Interviewer: The target is a bacterial transcription regulator PadR N-terminal domain-containing protein: MDINERSKFKHLTAFILVLLAEKNYSPREVKKSLLENFPGFTRDMSTVYRCLSSLEKEGLVTVDWYLPDGGAAKKIYSLTEKGWGALYEWKEDIVIRKRNFEVFLKKFENLLEGEK

The starting minibinder is: SNRSKNGKLTPAERKQNIKENIPLFKAFVDLAEAKIAGASDAELEKLQAKIAELGKGLDEEQVAELVEYIMEDGETALPDMKRAVAFLEKKDAQ

Predicted starting complex, target first:
Amino acid sequence: MDINERSKFKHLTAFILVLLAEKNYSPREVKKSLLENFPGFTRDMSTVYRCLSSLEKEGLVTVDWYLPDGGAAKKIYSLTEKGWGALYEWKEDIVIRKRNFEVFLKKFENLLEGEK
Amino acid sequence: SNRSKNGKLTPAERKQNIKENIPLFKAFVDLAEAKIAGASDAELEKLQAKIAELGKGLDEEQVAELVEYIMEDGETALPDMKRAVAFLEKKDAQ
């Protein structure tokens, strides 16, 4: 698995959860919002469907079906209370990761300015 | 699709929309079951052609996406398509 594929799988849950915290979305809308908000994501609908299915199975999201005016039936995903809890845990992890990346970059810049 | 641009449907138009959705989603179920069963490429192509015809005038891009989903992961897709049929049949009965 290359680095892009690992990054895609490792972070996808957190990104989908934070998007669903803002709005209820269909799977197509989730993919569109991922691409708009998080550079580097691919347009693989099957990956989005699989992640949403896993989140539903874990009780982190729920699904409702609706019939839009004149269209084909669609699924809409909503974040559950358990899903909000998971999102909070992800937020804490993201804060730590961000701080660690900042320390890394600071140390790297110091090496470039110093003769190390 | 063109239908999503109509805004508000009359009761008769709503009934027609449900009647179009039911055979479409039943055909999605048929495709998923055939995929899981290991049906031939020829059989799968025939089912896909049926779905394309049933989806004319609906959101054809979404229809194509659902076909792709089913062909990539029929086992995950099958219960989704069955739930859609159940939802549509309930609406038809109302």

Designer: The structures and outcomes here are a model's predictions, plausible but unverified by experiment.

Interviewer: Does binding get worse or better with the binder mutation N21I?

Designer: Far worse, the model predicts. Asn21, in helix 1, hydrogen-bonds to the target's loop backbone at Gly71 and Ala73 and rests against Ala72. Isoleucine's side chain cannot make those bonds, which may be why the variant has no reliable placement.

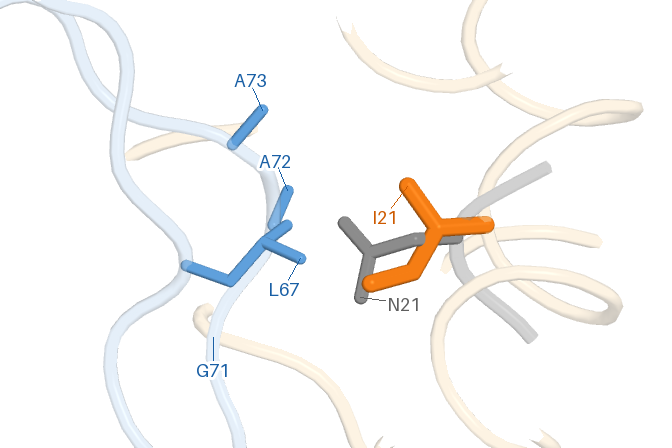
N21I beside target Leu67, Gly71, Ala72 and Ala73, with the old side chain gray, the new one orange and target residues blue. In every panel, a dashed line is a polar contact in that particular model; the text follows the consensus of the predictions, so the two can differ.

Interviewer: Is binding diminished with S4N?

Designer: No, it is predicted to stay about the same. Neither residue in this binder loop keeps contact with the target.

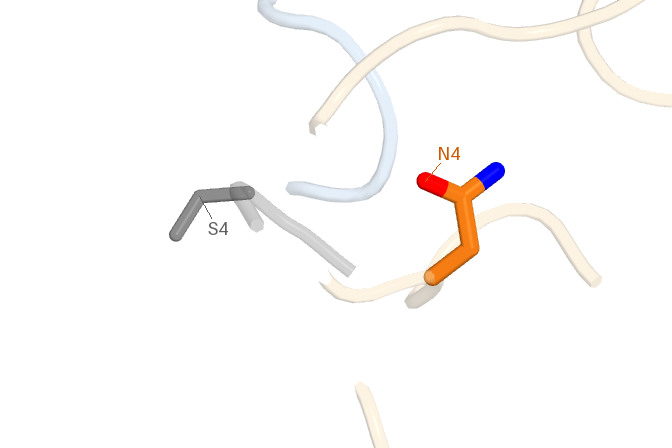
S4N, with the old binder laid onto the new pose and no target residue near enough to draw.

Interviewer: Is D59E a favorable mutation?

Designer: Neutral, by prediction. This binder loop residue trades a salt bridge with target Arg28 for one with Lys74, and touches Gly71. Binder Glu61 picks up Arg28, perhaps compensating.

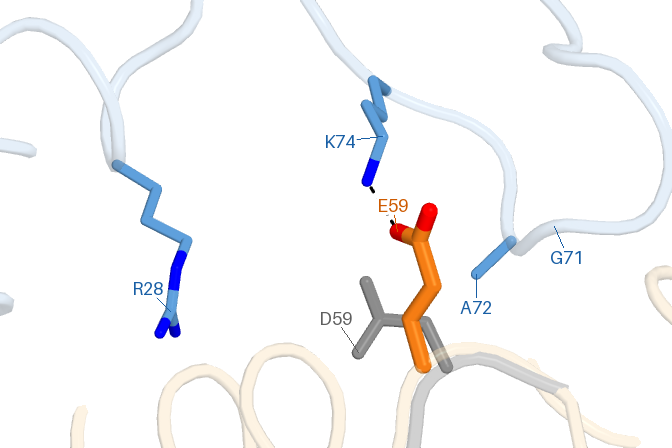
D59E with target Arg28, Gly71, Ala72 and Lys74.

Interviewer: What's the verdict on E61D?

Designer: No real change in predicted binding. Glu61, in helix 3, only grazes target Arg28. Aspartate gains a backbone hydrogen bond with it, while binder Gln62 loses contact with target Lys74.

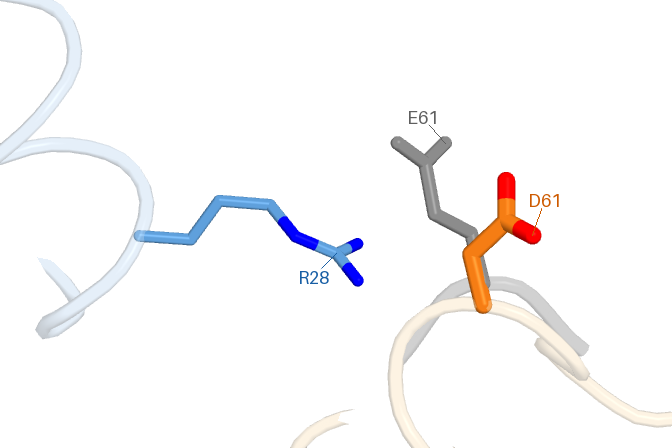
E61D with target Arg28.

Interviewer: Does N17W make binding worse or better?

Designer: Worse, in the model. In helix 1, tryptophan keeps asparagine's contacts with target Leu67 and Gly70 and the backbone bond to Gly71, and adds packing there. Binder Asn21 slips off target Ala72, but the contacts don't clearly explain the decline.

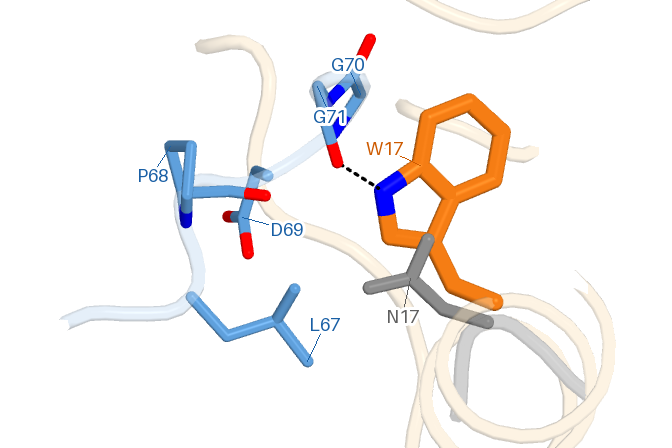
N17W with target residues Leu67 through Gly71.

Interviewer: Does D80W diminish binding?

Designer: Yes, predicted binding falls sharply. Asp80, in helix 4, forms a salt bridge with target Lys75, despite the like charge of Glu56 nearby. With tryptophan the model cannot settle on a complex; lost charge or added bulk could be responsible.

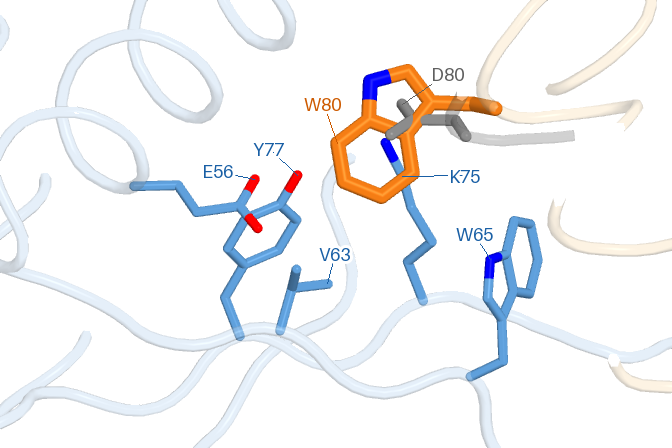
D80W with target Glu56, Trp65 and Lys75.

Interviewer: Are N21V and E72Y favorable together?

Designer: No, they are predicted to be very unfavorable. Valine removes Asn21's bonding amide, and tyrosine replaces a helix 3 glutamate that hydrogen-bonds to target Ser46. The resulting pose is uncertain, and this step cannot separate their effects.

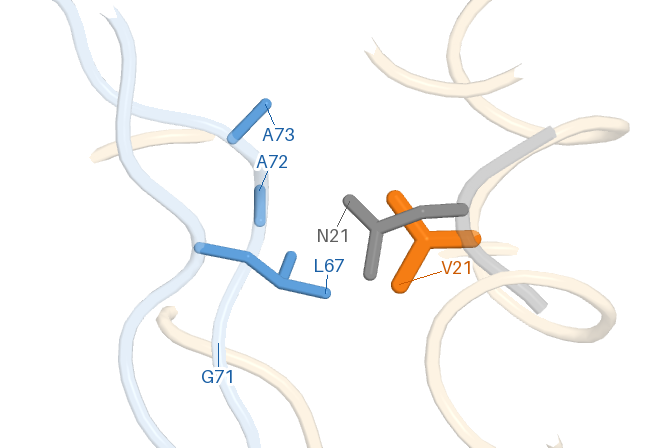
N21V with target Leu67, Gly71, Ala72 and Ala73.

Interviewer: What's the binding verdict on F87D?

Designer: Unfavorable: weaker predicted binding. Phe87, in helix 4, lies against target Trp65, Tyr66 and Leu67. A small, charged aspartate probably suits that hydrophobic patch poorly, and no dependable arrangement emerges.

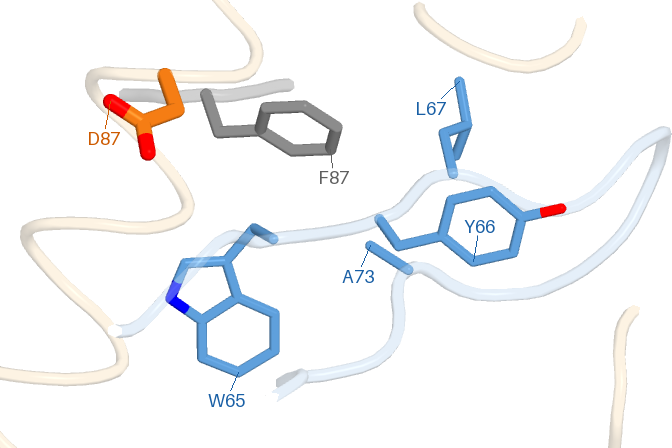
F87D with target Trp65, Tyr66, Leu67 and Ala73.

Interviewer: Is binding worse or better with I18V plus Q62A?

Designer: Neither, the model suggests. In helix 1, valine only brushes target Leu67, where isoleucine sits snugly. In helix 3, alanine gives up glutamine's bond to the target's Ala73 backbone and its contact with Lys74. A new bond from binder Asn17 to target Gly70 may offset this.

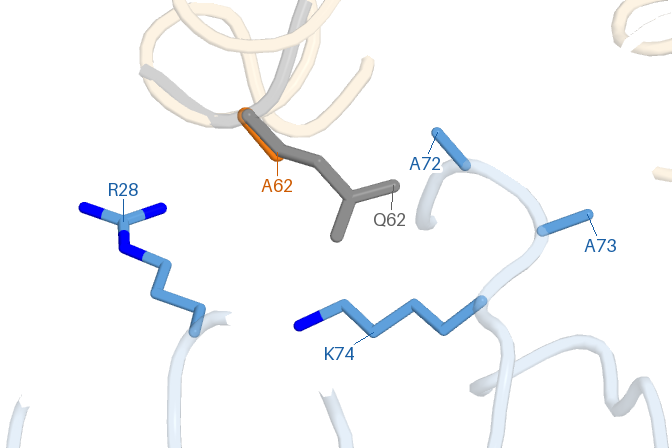
Q62A with target Arg28, Ala72, Ala73 and Lys74.

Interviewer: Is binding diminished with E65K and Y69F?

Designer: Yes, greatly, by prediction. In helix 3, Glu65 pairs with target Arg28, and Tyr69 leans on target Tyr49. The variant cannot be placed with confidence. Lysine facing arginine suggests repulsion, though the lost tyrosine hydroxyl could also matter.

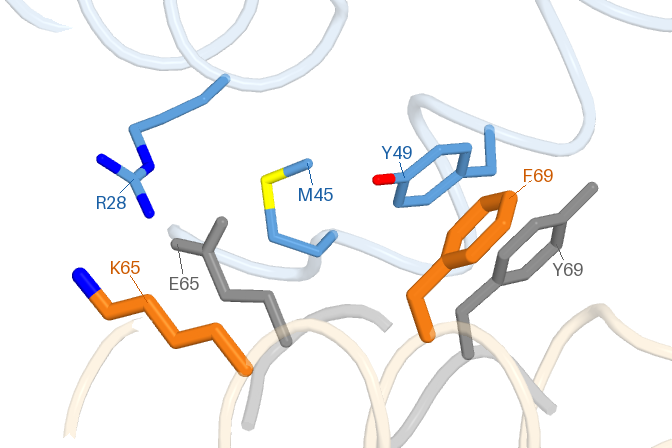
E65K and Y69F, laid onto the earlier design's pose, with target Arg28, Met45 and Tyr49.

Interviewer: Is A84G favorable?

Designer: Yes, predicted binding improves, and this variant replaces the start as the running best. Ala84, in helix 4, rests on target Trp65, which glycine hardly reaches, while binder Phe87 gains target Ala73. Glycine usually destabilizes helices, but removing the methyl group may let neighbors settle closer.

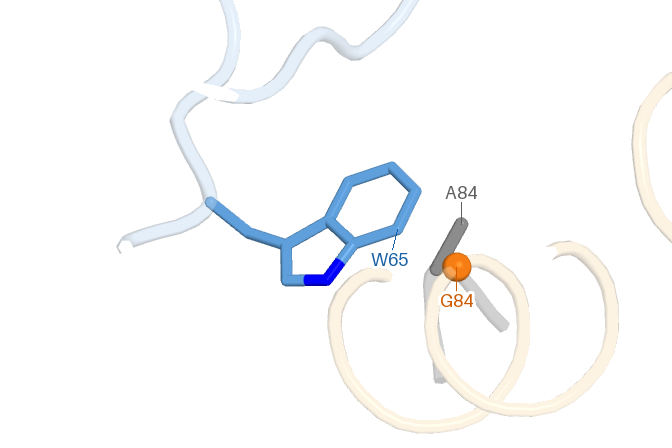
A84G with target Trp65.

Interviewer: What's the verdict on adding L88Y?

Designer: Indifferent: computed binding hardly changes. In helix 4, tyrosine keeps leucine's contact with target Ala73 but loses Leu67. Binder Arg14 takes up target Leu67 as binder Asn17 leaves it, so the exchanges may cancel.

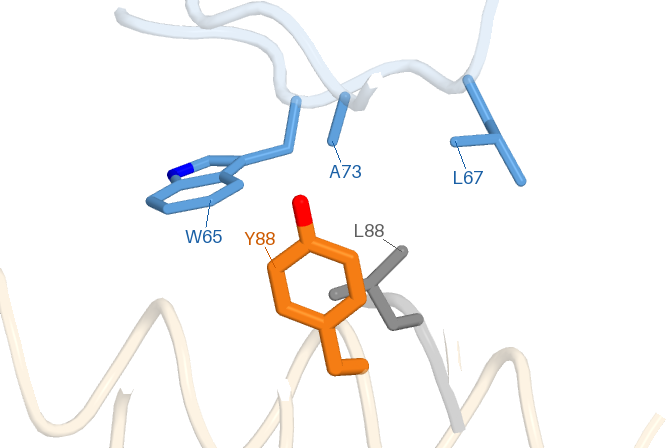
L88Y with target Trp65, Leu67 and Ala73.

Interviewer: Do E72A and K91L make binding worse or better?

Designer: Better, the model predicts, and both join A84G in the running best. In the preceding design, Glu72 touches target Ser46 and pairs with Arg50, but sits near the negative Asp44. Alanine gives up both attraction and repulsion. In helix 4, Leu91 meets target Leu67 as lysine does, offering a more hydrophobic partner. Either mutation could account for the gain.

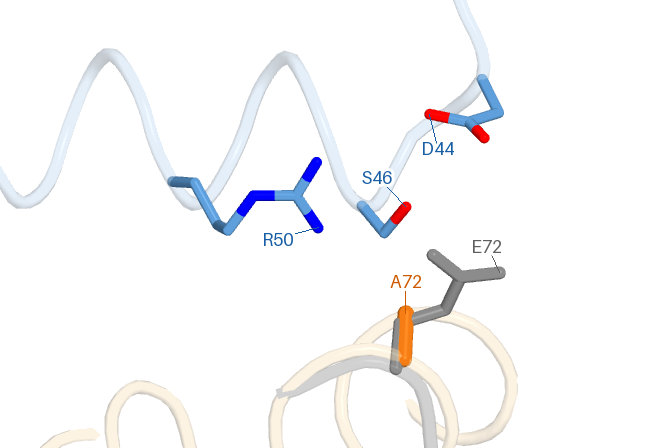
E72A with target Asp44, Ser46 and Arg50.

Interviewer: Do N21L and Y69T diminish binding?

Designer: Yes, the predicted loss is large. Leu21 still touches target Ala72 but loses the backbone bonds to Gly71 and Ala73, and binder Asn17 loses its bonds to that loop too. Thr69 keeps target Tyr49 but not Ser46. The result fits a need for Asn21, although threonine may contribute.

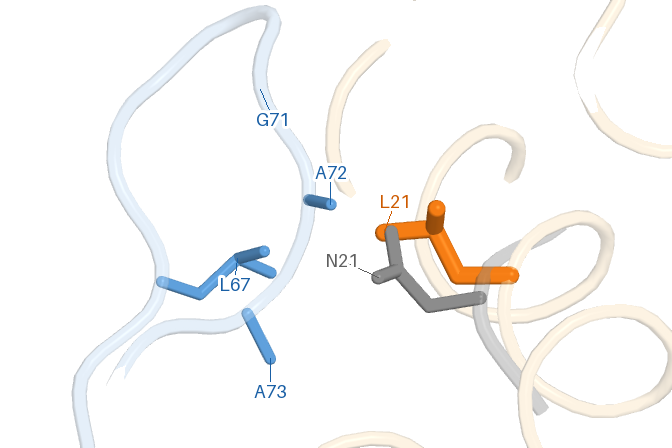
N21L with target Leu67, Gly71, Ala72 and Ala73.

Interviewer: Is Q62Y a favorable mutation?

Designer: Yes, it is predicted to be favorable, and it enters the running best. Tyrosine preserves glutamine's bond to the target's Ala73 backbone and its contact with Lys74, while spreading over Ala72 and Ala73. That broader fit probably helps. Binder Glu65 also gains a hydrogen bond to target Tyr49.

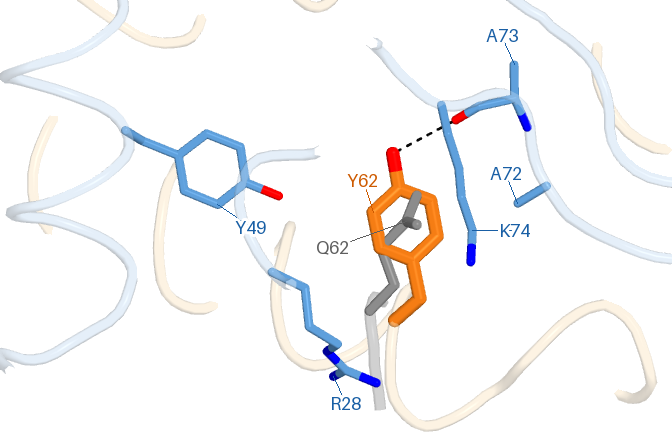
Q62Y with target Tyr49, Ala72, Ala73 and Lys74.

Interviewer: What's the verdict on Y69M with F87Y?

Designer: No real change is predicted. Methionine takes over tyrosine's contact with target Tyr49. Tyr87 keeps a ring against target Trp65, Tyr66 and Ala73, exchanging packing on Leu67 for a bond to its backbone. Both seem adequate substitutes, but neither is carried forward.

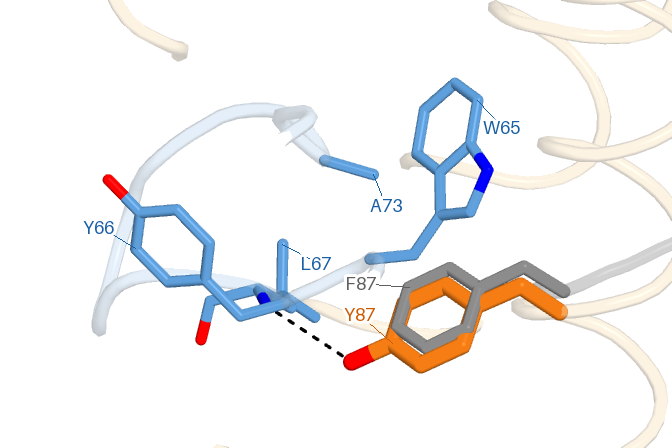
F87Y with target Trp65, Tyr66, Leu67 and Ala73.

Interviewer: Is binding worse or better with F87Q?

Designer: Far worse, by prediction. Glutamine retains target Trp65 but loses Tyr66, Leu67 and Ala73. As with aspartate, a polar side chain seems unable to replace the ring's broad surface.

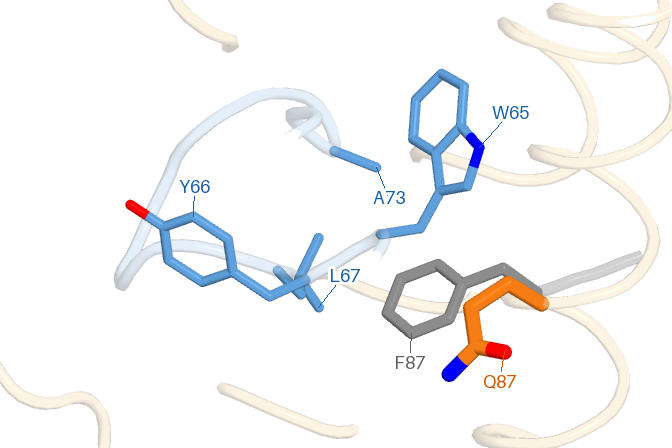
F87Q with target Trp65, Tyr66, Leu67 and Ala73.

Interviewer: Is binding diminished with E61V?

Designer: No, it is expected to stay about level. Glu61 forms a salt bridge with target Arg28 in the running best, whereas valine makes no lasting contact. Binder Glu65 also pairs with Arg28, which may make Glu61 dispensable.

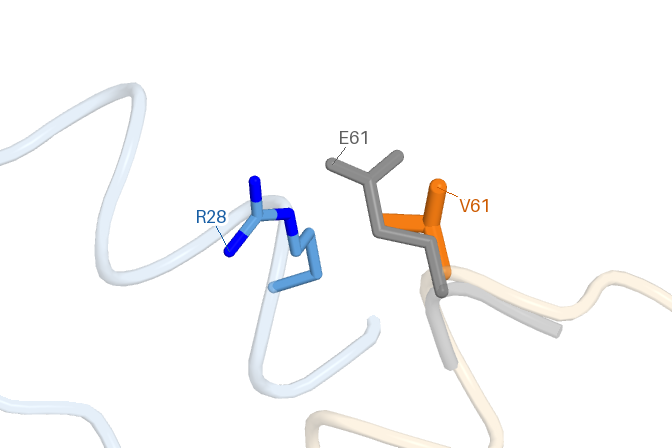
E61V with target Arg28.

Interviewer: Is Y62V favorable?

Designer: No, predicted binding weakens. Valine only skims target Arg28 and Lys74, losing tyrosine's coverage of Ala72 and Ala73 and its backbone bond. It is probably too short to span that loop.

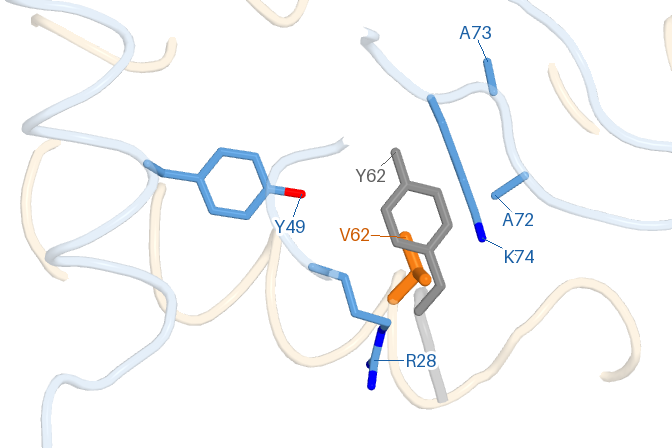
Y62V with target Arg28, Ala72, Ala73 and Lys74.

Interviewer: Which design is best overall?

Designer: The one carrying Q62Y, E72A, A84G and K91L, which is predicted to bind far better than the start, with a confidently modelled interface.

Its sequence is: SNRSKNGKLTPAERKQNIKENIPLFKAFVDLAEAKIAGASDAELEKLQAKIAELGKGLDEEYVAELVEYIMADGETALPDMKRGVAFLEKLDAQ

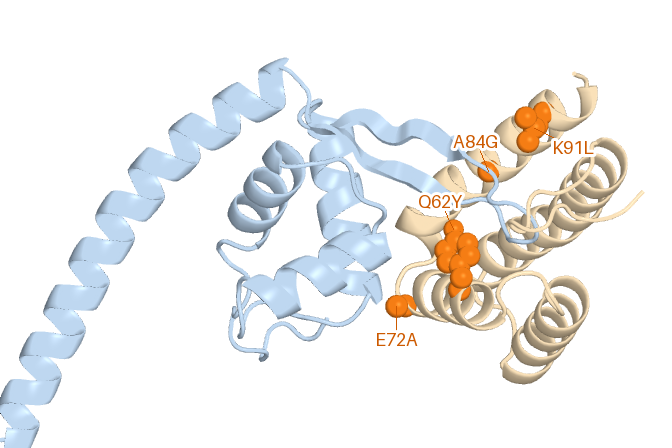
The whole final complex, with the target pale blue, the binder pale orange and side chains that differ from the start as orange spheres.

Interviewer: What does this target want from a binder?

Designer: The predictions favor a binder that hydrogen-bonds to the target's loop backbone from Gly70 to Ala73 and covers the hydrophobic stretch from Trp65 to Leu67. On the binder, that means asparagine at 21 and 17, tyrosine at 62, and an aromatic ring at 87, either phenylalanine or tyrosine. They also favor keeping Asp80 opposite target Lys75 and, on evidence from a paired step, Glu65 opposite target Arg28. Glycine is preferred to alanine at 84, and Ala72 and Leu91 are favored as a pair. Binder positions 4, 59, 61 and 88 tolerate the substitutions tried.

The predictions argue against hydrophobic replacements for Asn21, tryptophan at 17 or 80, aspartate or glutamine at 87, shrinking Tyr62 to valine, and probably a positive charge at 65.